# Antibody Fv variants against a Xenorhabdus DUF551 protein

The target is a DUF551 domain-containing protein from Xenorhabdus.

Target sequence: MDWIKCSDRLPDLETPVFGGWFYEGHFFWDCYIWVYDDDAEGLVWARVTYIGSDEWLFDNDYQITHWMELPKPPTGE

Starting Fv, with each chain numbered sequentially: VH: QVQLVQSGAEVKKPGASVKVSCKAFGYTFTKYYIHWVRQAPGQGLEWVGWINPYDGETNYAQKFQGRVTMTRDTSISTAYMELSRLRSDDTAVYYCARDKDLNTALAIWGQGTMVTVSS VL: DIQMTQSPSSVSASVGDRVTIACRASESIDKSLNWYQQRPGKAPQLLIFAASFLQSGVPSRFSGSGSGTDFTLTINSLQPEDFATYYCQQSHTGRLTFGGGTKLEIK

Computed backbone of the complex, before any changes:
Amino acid sequence: MDWIKCSDRLPDLETPVFGGWFYEGHFFWDCYIWVYDDDAEGLVWARVTYIGSDEWLFDNDYQITHWMELPKPPTGE
Amino acid sequence: QVQLVQSGAEVKKPGASVKVSCKAFGYTFTKYYIHWVRQAPGQGLEWVGWINPYDGETNYAQKFQGRVTMTRDTSISTAYMELSRLRSDDTAVYYCARDKDLNTALAIWGQGTMVTVSS
Amino acid sequence: DIQMTQSPSSVSASVGDRVTIACRASESIDKSLNWYQQRPGKAPQLLIFAASFLQSGVPSRFSGSGSGTDFTLTINSLQPEDFATYYCQQSHTGRLTFGGGTKLEIK
């Protein structure tokens, strides 16, 4: 699994992903969603509070430059 | 007010080069990509490429690879597109456009620059 | 690269009509589809982004729908200023591509 540059391709809208950014030469990441924000009148990266939630924090402190799909959930089989 | 202002019309002979400028006003120039899109007379829109003004990274449509160079000068908030080895079918209006959010949509357009290539 | 196919290439309609323009992508682009209006002699203007969101200042008679490969732009109750050429454009990849355009003419 490799990180995808946002300039190469964006994730599907409203699909939780790992979103990553660089700060002072170090790479950081968290769970993000690419989503429409009424206040911005546009698409933004919003932080997901936990996987499976419909609650996002419209936080734009970081410029997300890379993303990666979340791992597949375990099947139970 | 956010706007893009382009350089004036150009008339060139086949084999020459043209360099079109696009000056940005009313926003932080390095925050948004600049795209170049052309339109031949009576024809549709054709994406030429983009430049990230922050670091100068570029991406060009395959058709223009090897003939187009996009640059910028952040000190004067200006992007440039240079097209070399011009042919008559390069005759078109060339637009610069700013994306809305990181390569998602082209929300702000320049007025266009007519480039005419004739022998 | 992703090819975008628009249909029809032109359409004739009257003021007050409802018009639908189609756009098809050669592969799934999710909702990363934008629509532009271009009046003669003018630069294009963004109408709709992310398949269905209206750009600021665009009248509510414009609407977009679709996901995956098939998208539509609908204009309800055409006005005289709506006679223009319309383009779809995908932004799913960082290598943008436009549809061929649809010219909307007065009948």

All structures and outcomes here come from computational prediction, and none from an assay.

## VL p.Ser56Asp + p.Gly94Tyr

In the starting Fv, the first incumbent, VL Ser56 in CDR-L2 grazes target Glu41, and VL Gly94 in CDR-L3 shares a backbone hydrogen bond with target Asp8. The design with aspartate at 56 and tyrosine at 94 scores far below the incumbent. The model cannot place it reliably. Charge repulsion near Glu41 and crowding near Asp8 are both plausible, but their effects cannot be separated.

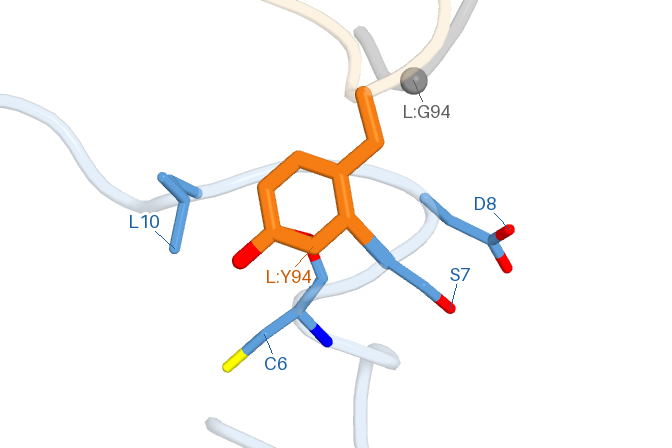
VL p.Gly94Tyr, with the old residue in gray, the new side chain in orange and target Cys6, Ser7, Asp8 and Leu10 in blue. Only one of the repeated predictions is pictured each time, with dashes for its possible hydrogen bonds; the description keeps to bonds found in a majority of the models.

## VL p.Phe53Glu

VL Phe53 in CDR-L2, which rests against target Tyr36, becomes glutamate. By the model, this design is much less likely to bind. No dependable complex emerges, possibly because a flexible, charged side chain is a poor substitute for a ring against the tyrosine.

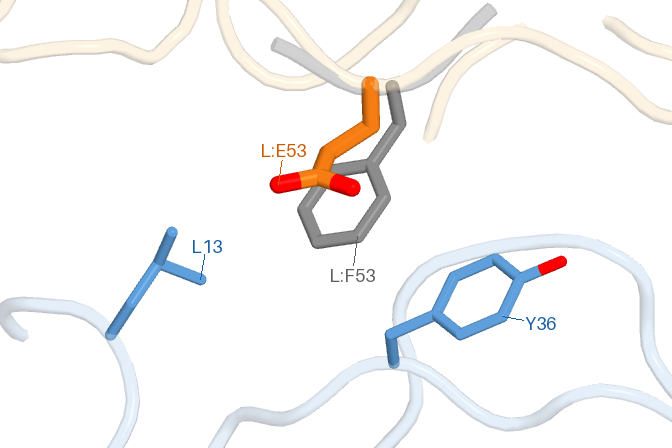
VL p.Phe53Glu beside target Leu13 and Tyr36.

## VH p.Leu102Asp + VL p.Gly94Asp

Aspartate replaces both VH Leu102, a CDR-H3 residue touching target Cys6, and VL Gly94, the backbone partner of target Asp8. The pair comes out far behind in the prediction, with an uncertain binding mode. The first mutation may bury a charge in a nonpolar contact, while the second brings one acid near another. Either could account for the loss.

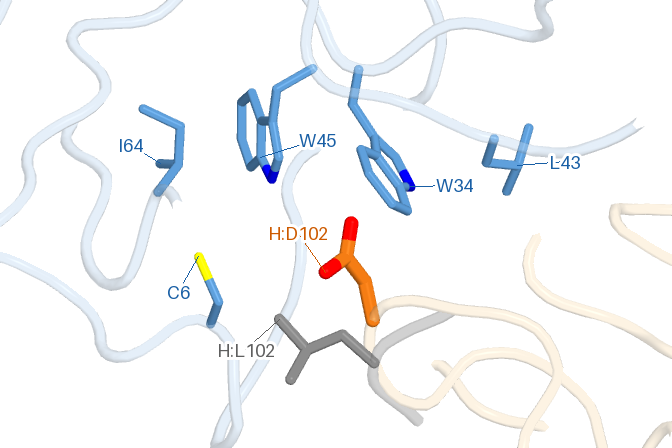
VH p.Leu102Asp laid onto the incumbent's pose, with target Cys6, Trp34, Leu43, Trp45 and Ile64.

## VL p.Phe49Tyr + p.Phe53Tyr

Two rings each gain a hydroxyl: VL framework residue Phe49, which lies against target Tyr36 and Gly42, and VL Phe53, which also meets Tyr36. This design scores far below the incumbent and has no trustworthy pose. At least one hydroxyl may lack room or a polar partner, although this comparison cannot say which.

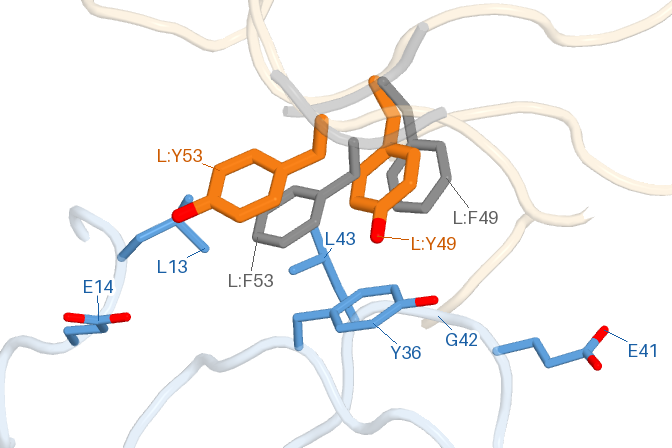
VL p.Phe49Tyr + p.Phe53Tyr near target Tyr36, Glu41, Gly42 and Leu43.

## VL p.Asp30Ile

VL Asp30 in CDR-L1 hydrogen-bonds to the backbone of target Leu13 and sits against target Asp12, despite their shared negative charge. Isoleucine here makes the Fv much less likely to bind, by the model. Its contacts are unresolved. A nonpolar side chain cannot supply the hydrogen bond, which may matter more than relief from repulsion.

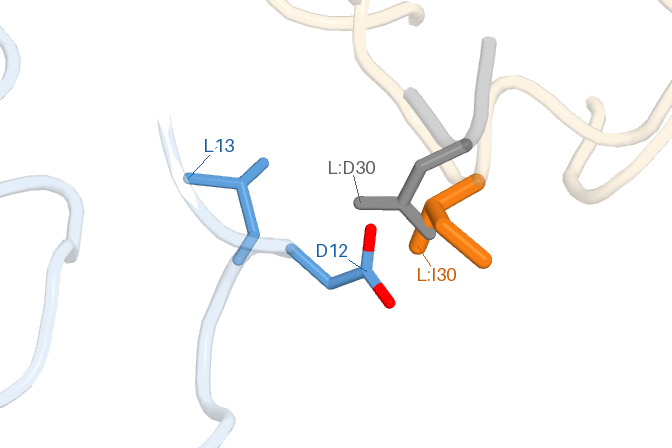
VL p.Asp30Ile with target Asp12 and Leu13.

## VL p.Ala50Leu

VL Ala50 in CDR-L2 contacts target Leu43 and is enlarged to leucine. The prediction puts the design far behind, without settling on a complex. The space beside Leu43 probably accommodates a methyl group better than a long, branched side chain.

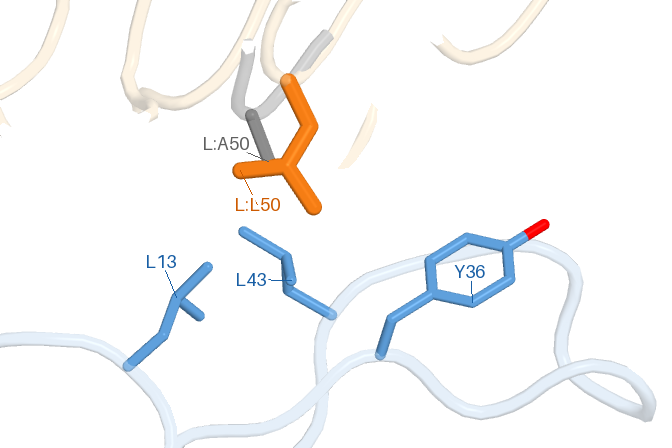
VL p.Ala50Leu among target Leu13, Tyr36 and Leu43.

## VL p.Phe49Tyr + p.His92Arg

Tyrosine again replaces VL Phe49 beside target Tyr36 and Gly42, while arginine replaces VL His92, a CDR-L3 residue lying against target Arg9. The result scores far below the incumbent and cannot be positioned with confidence. Both designs containing p.Phe49Tyr fare badly, which casts suspicion on that hydroxyl, though neither tests it alone.

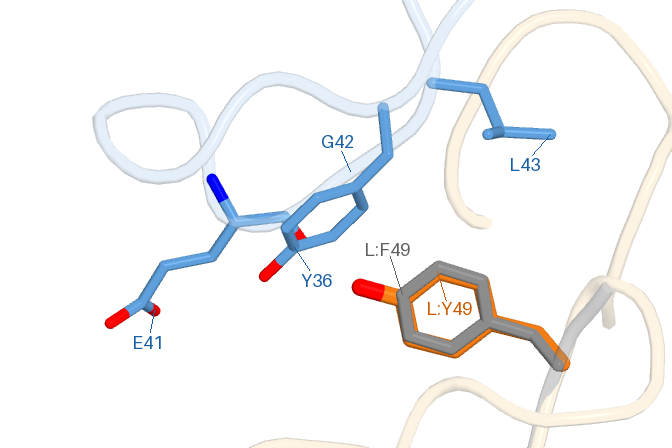
VL p.Phe49Tyr laid onto the incumbent's pose, with target Tyr36, Glu41, Gly42 and Leu43.

## VH p.Glu57Asp

VH Glu57 in CDR-H2 forms a salt bridge with target Lys5, and aspartate keeps its charge on a shorter side chain. The design scores about level with the incumbent, which is retained. Asp57 makes no persistent target contact, suggesting that the salt bridge contributes little to predicted binding.

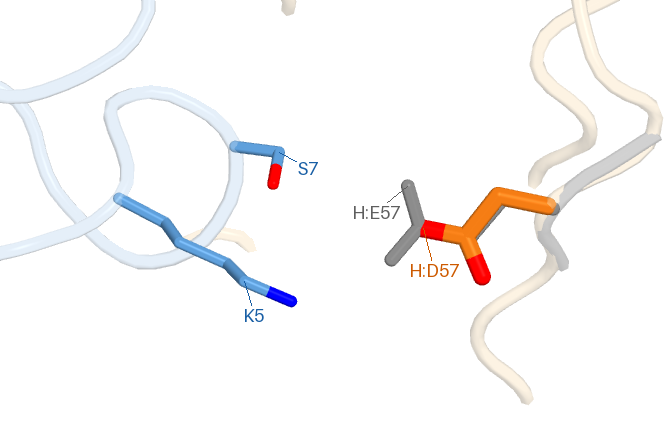
VH p.Glu57Asp near target Lys5 and Ser7.

## VL p.Phe53Tyr

VL Phe53, the ring against target Tyr36, now becomes tyrosine with no accompanying mutation. This design scores above the starting Fv and becomes the incumbent. Tyr53 still lies against Tyr36, and no new contact explains the gain. Because the same mutation does so poorly alongside VL p.Phe49Tyr, the change at position 49 is the likely cause of that earlier loss.

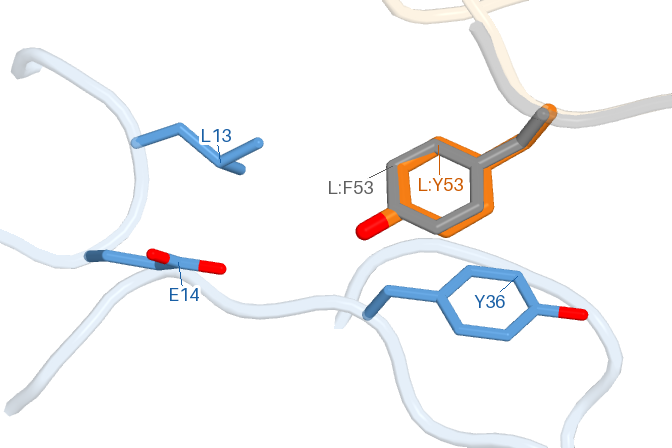
VL p.Phe53Tyr with target Leu13, Glu14 and Tyr36.

## VH p.Trp50Arg

With VL Tyr53 carried forward, arginine replaces VH Trp50, a CDR-H2 residue touching target Ser7. The design comes out behind in the prediction, and its placement is unreliable. The broad, rigid indole may offer a packing surface that a flexible cation does not.

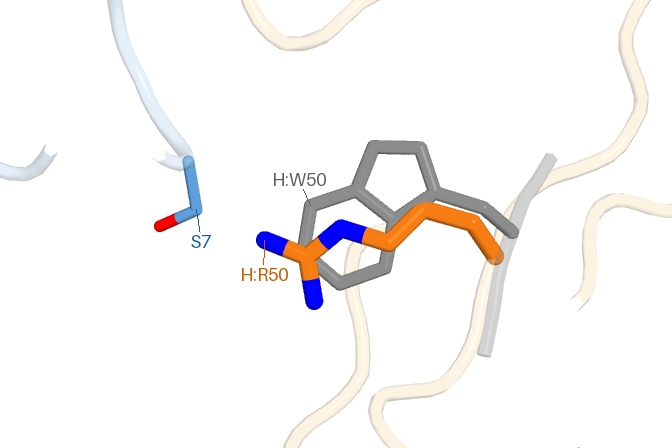
VH p.Trp50Arg beside target Ser7.

## VL p.Asp30Glu

Glutamate adds one methylene to VL Asp30, which touches target Asp12 and bonds to the Leu13 backbone. By the model, the design is less likely to bind. Glu30 stays against the like-charged Asp12 but loses the hydrogen bond. Elsewhere, VL Ser56 gains a hydrogen bond to target Glu41, and VH Thr104 loses contact with target Trp34. The longer acid appears to keep the repulsion without the compensating bond to Leu13.

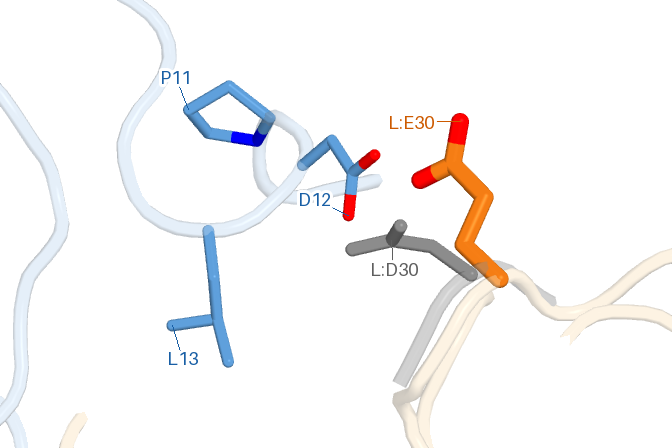
VL p.Asp30Glu with target Pro11, Asp12 and Leu13.

## VL p.Gly94Arg

Arginine is introduced at VL Gly94, where the main chain bonds to that of target Asp8. The design scores far below the incumbent, and no credible pose results. Even a charge complementary to Asp8 does not help, so bulk or backbone geometry probably limits this position.

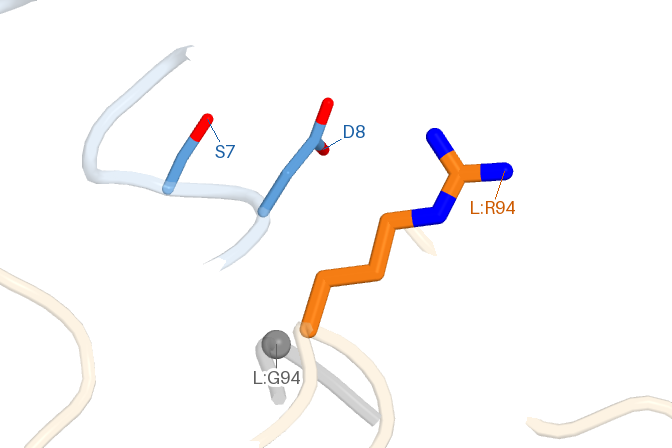
VL p.Gly94Arg next to target Ser7 and Asp8.

## VH p.Asp101Glu + VL p.Gly94Leu

VH Asp101 in CDR-H3, which only brushes target Leu43 in the incumbent, becomes glutamate, and VL Gly94, bonded to target Asp8, becomes leucine. Together they fall far behind in the prediction, leaving the contacts undetermined. Crowding at VL position 94 would fit the earlier results, but a cost from the VH mutation cannot be excluded.

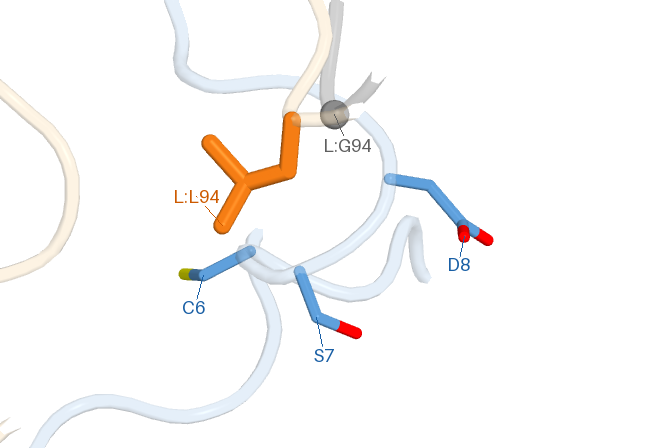
VL p.Gly94Leu with target Cys6, Ser7 and Asp8.

## VL p.Asp30Arg

Arginine reverses the charge of VL Asp30, which adjoins target Asp12 and bonds to the Leu13 backbone. The model rates this design much less likely to bind and finds no convincing arrangement for it. Although arginine could in principle pair with Asp12, nonpolar, longer acidic and basic replacements all lose ground. Aspartate's short reach and hydrogen-bond geometry seem to outweigh simple charge matching.

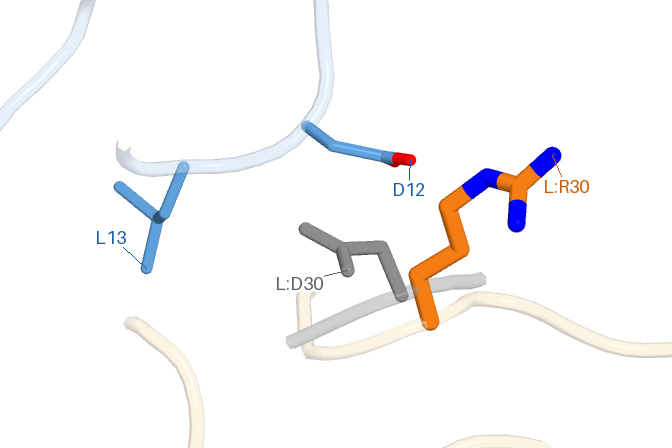
VL p.Asp30Arg near target Asp12 and Leu13.

## VL p.Ser32Tyr

VL Ser32 in CDR-L1 has no consistent contact with the target and is changed to tyrosine. The design comes out ahead in the prediction and takes over as incumbent. Tyr32 nestles against target Leu10, Pro11, Leu13 and Trp34 and hydrogen-bonds to the Pro11 backbone. VL His92 also gains a hydrogen bond to the backbone of target Leu10. The ring probably fills a nonpolar hollow beyond the reach of serine, while its hydroxyl can satisfy a main-chain polar group.

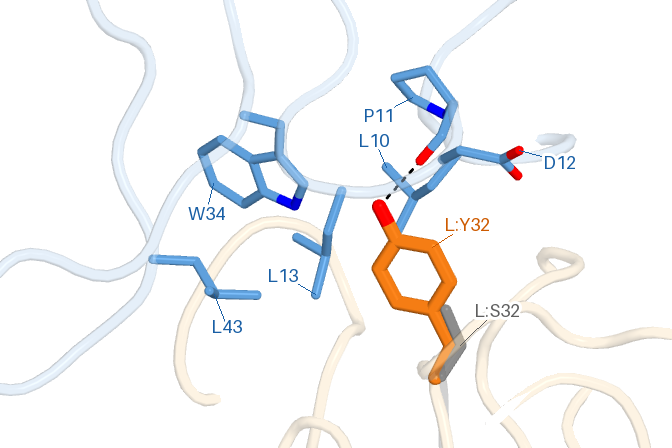
VL p.Ser32Tyr among target Leu10, Pro11, Leu13 and Trp34.

## VL p.His92Arg + p.Gly94Ser

In the incumbent, now carrying VL Tyr32 and Tyr53, VL His92 touches target Arg9 and bonds to the Leu10 backbone through both its side chain and its main chain. VL Gly94 bonds to the backbone of target Asp8. With arginine at 92 and serine at 94, the design scores above the incumbent and replaces it.

Arg92 keeps a hydrogen bond to the Leu10 backbone and forms a salt bridge with target Asp12. Ser94 preserves the Asp8 bond and adds one to the backbone of target Ser7. VH Asp101 now meets target Trp34, and VL Thr93 meets target Arg9. Arginine plausibly suits this acidic loop, and serine may be small enough to fit where larger residues do not. Neither mutation can be credited alone.

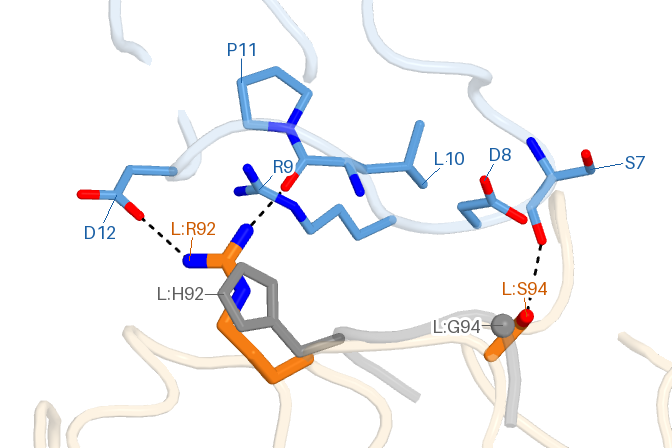
VL p.His92Arg + p.Gly94Ser along the target loop from Ser7 to Asp12.

## VL p.Tyr53Val

Valine replaces VL Tyr53, an aromatic neighbor of target Tyr36. By the model, this design is far less likely to bind. Val53 still touches Tyr36, but packing is lost between VH Asp101 and target Leu43 and between VL Thr93 and target Arg9. VL Arg92 picks up contact with Arg9 and a main-chain hydrogen bond with target Leu10. Merely reaching Tyr36 seems insufficient, and a ring probably covers it more effectively.

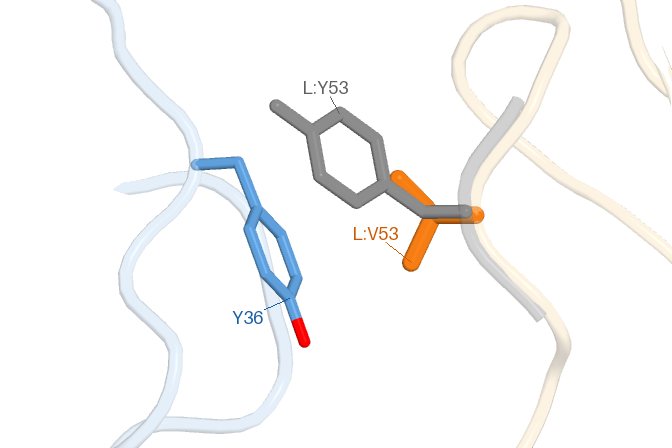
VL p.Tyr53Val beside target Tyr36.

## The final design and what the predictions favor

The best design carries VL p.Ser32Tyr + p.Phe53Tyr + p.His92Arg + p.Gly94Ser, with VH unchanged. It scores far above the starting Fv, and its interface is predicted with confidence.

Final Fv: VH: QVQLVQSGAEVKKPGASVKVSCKAFGYTFTKYYIHWVRQAPGQGLEWVGWINPYDGETNYAQKFQGRVTMTRDTSISTAYMELSRLRSDDTAVYYCARDKDLNTALAIWGQGTMVTVSS VL: DIQMTQSPSSVSASVGDRVTIACRASESIDKYLNWYQQRPGKAPQLLIFAASYLQSGVPSRFSGSGSGTDFTLTINSLQPEDFATYYCQQSRTSRLTFGGGTKLEIK

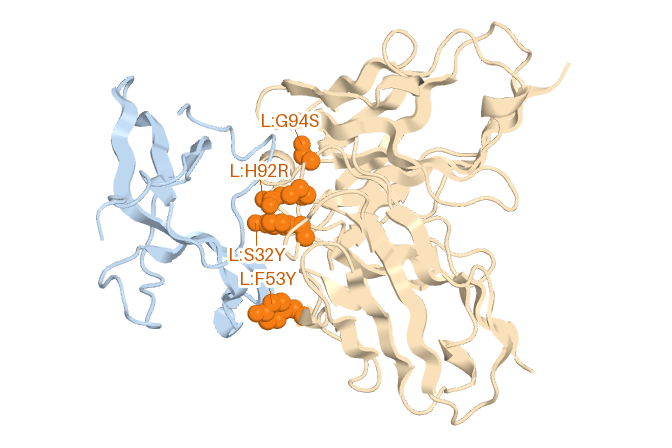
The final complex, with the target in pale blue, the Fv in pale orange and the side chains that differ from the start as orange spheres.

Along the target loop from Ser7 to Leu13, the predictions favor a binder that hydrogen-bonds to the backbone. VL does this with a short acid at 30, a tyrosine at 32 that also packs against the loop and target Trp34, and the combination of arginine at 92 and a small serine at 94.

On the target strands, the predictions favor aromatic rings against Tyr36, with phenylalanine at VL 49 and tyrosine at VL 53, and a small alanine at VL 50 against Leu43. VH Lys100 bonds to the backbone of target Glu41, while VH Asp101, Leu102 and Thr104 together cover target Leu10, Trp34 and Leu43, although no design tests these VH residues singly. The salt bridge from VH Glu57 appears dispensable.

The changes to avoid, by the model, are replacing VL Asp30, losing the ring at VL 53, adding bulk at VL 50 and putting arginine at VH 50. A hydroxyl on VL Phe49 and residues larger than serine at VL 94 are probably also unfavorable.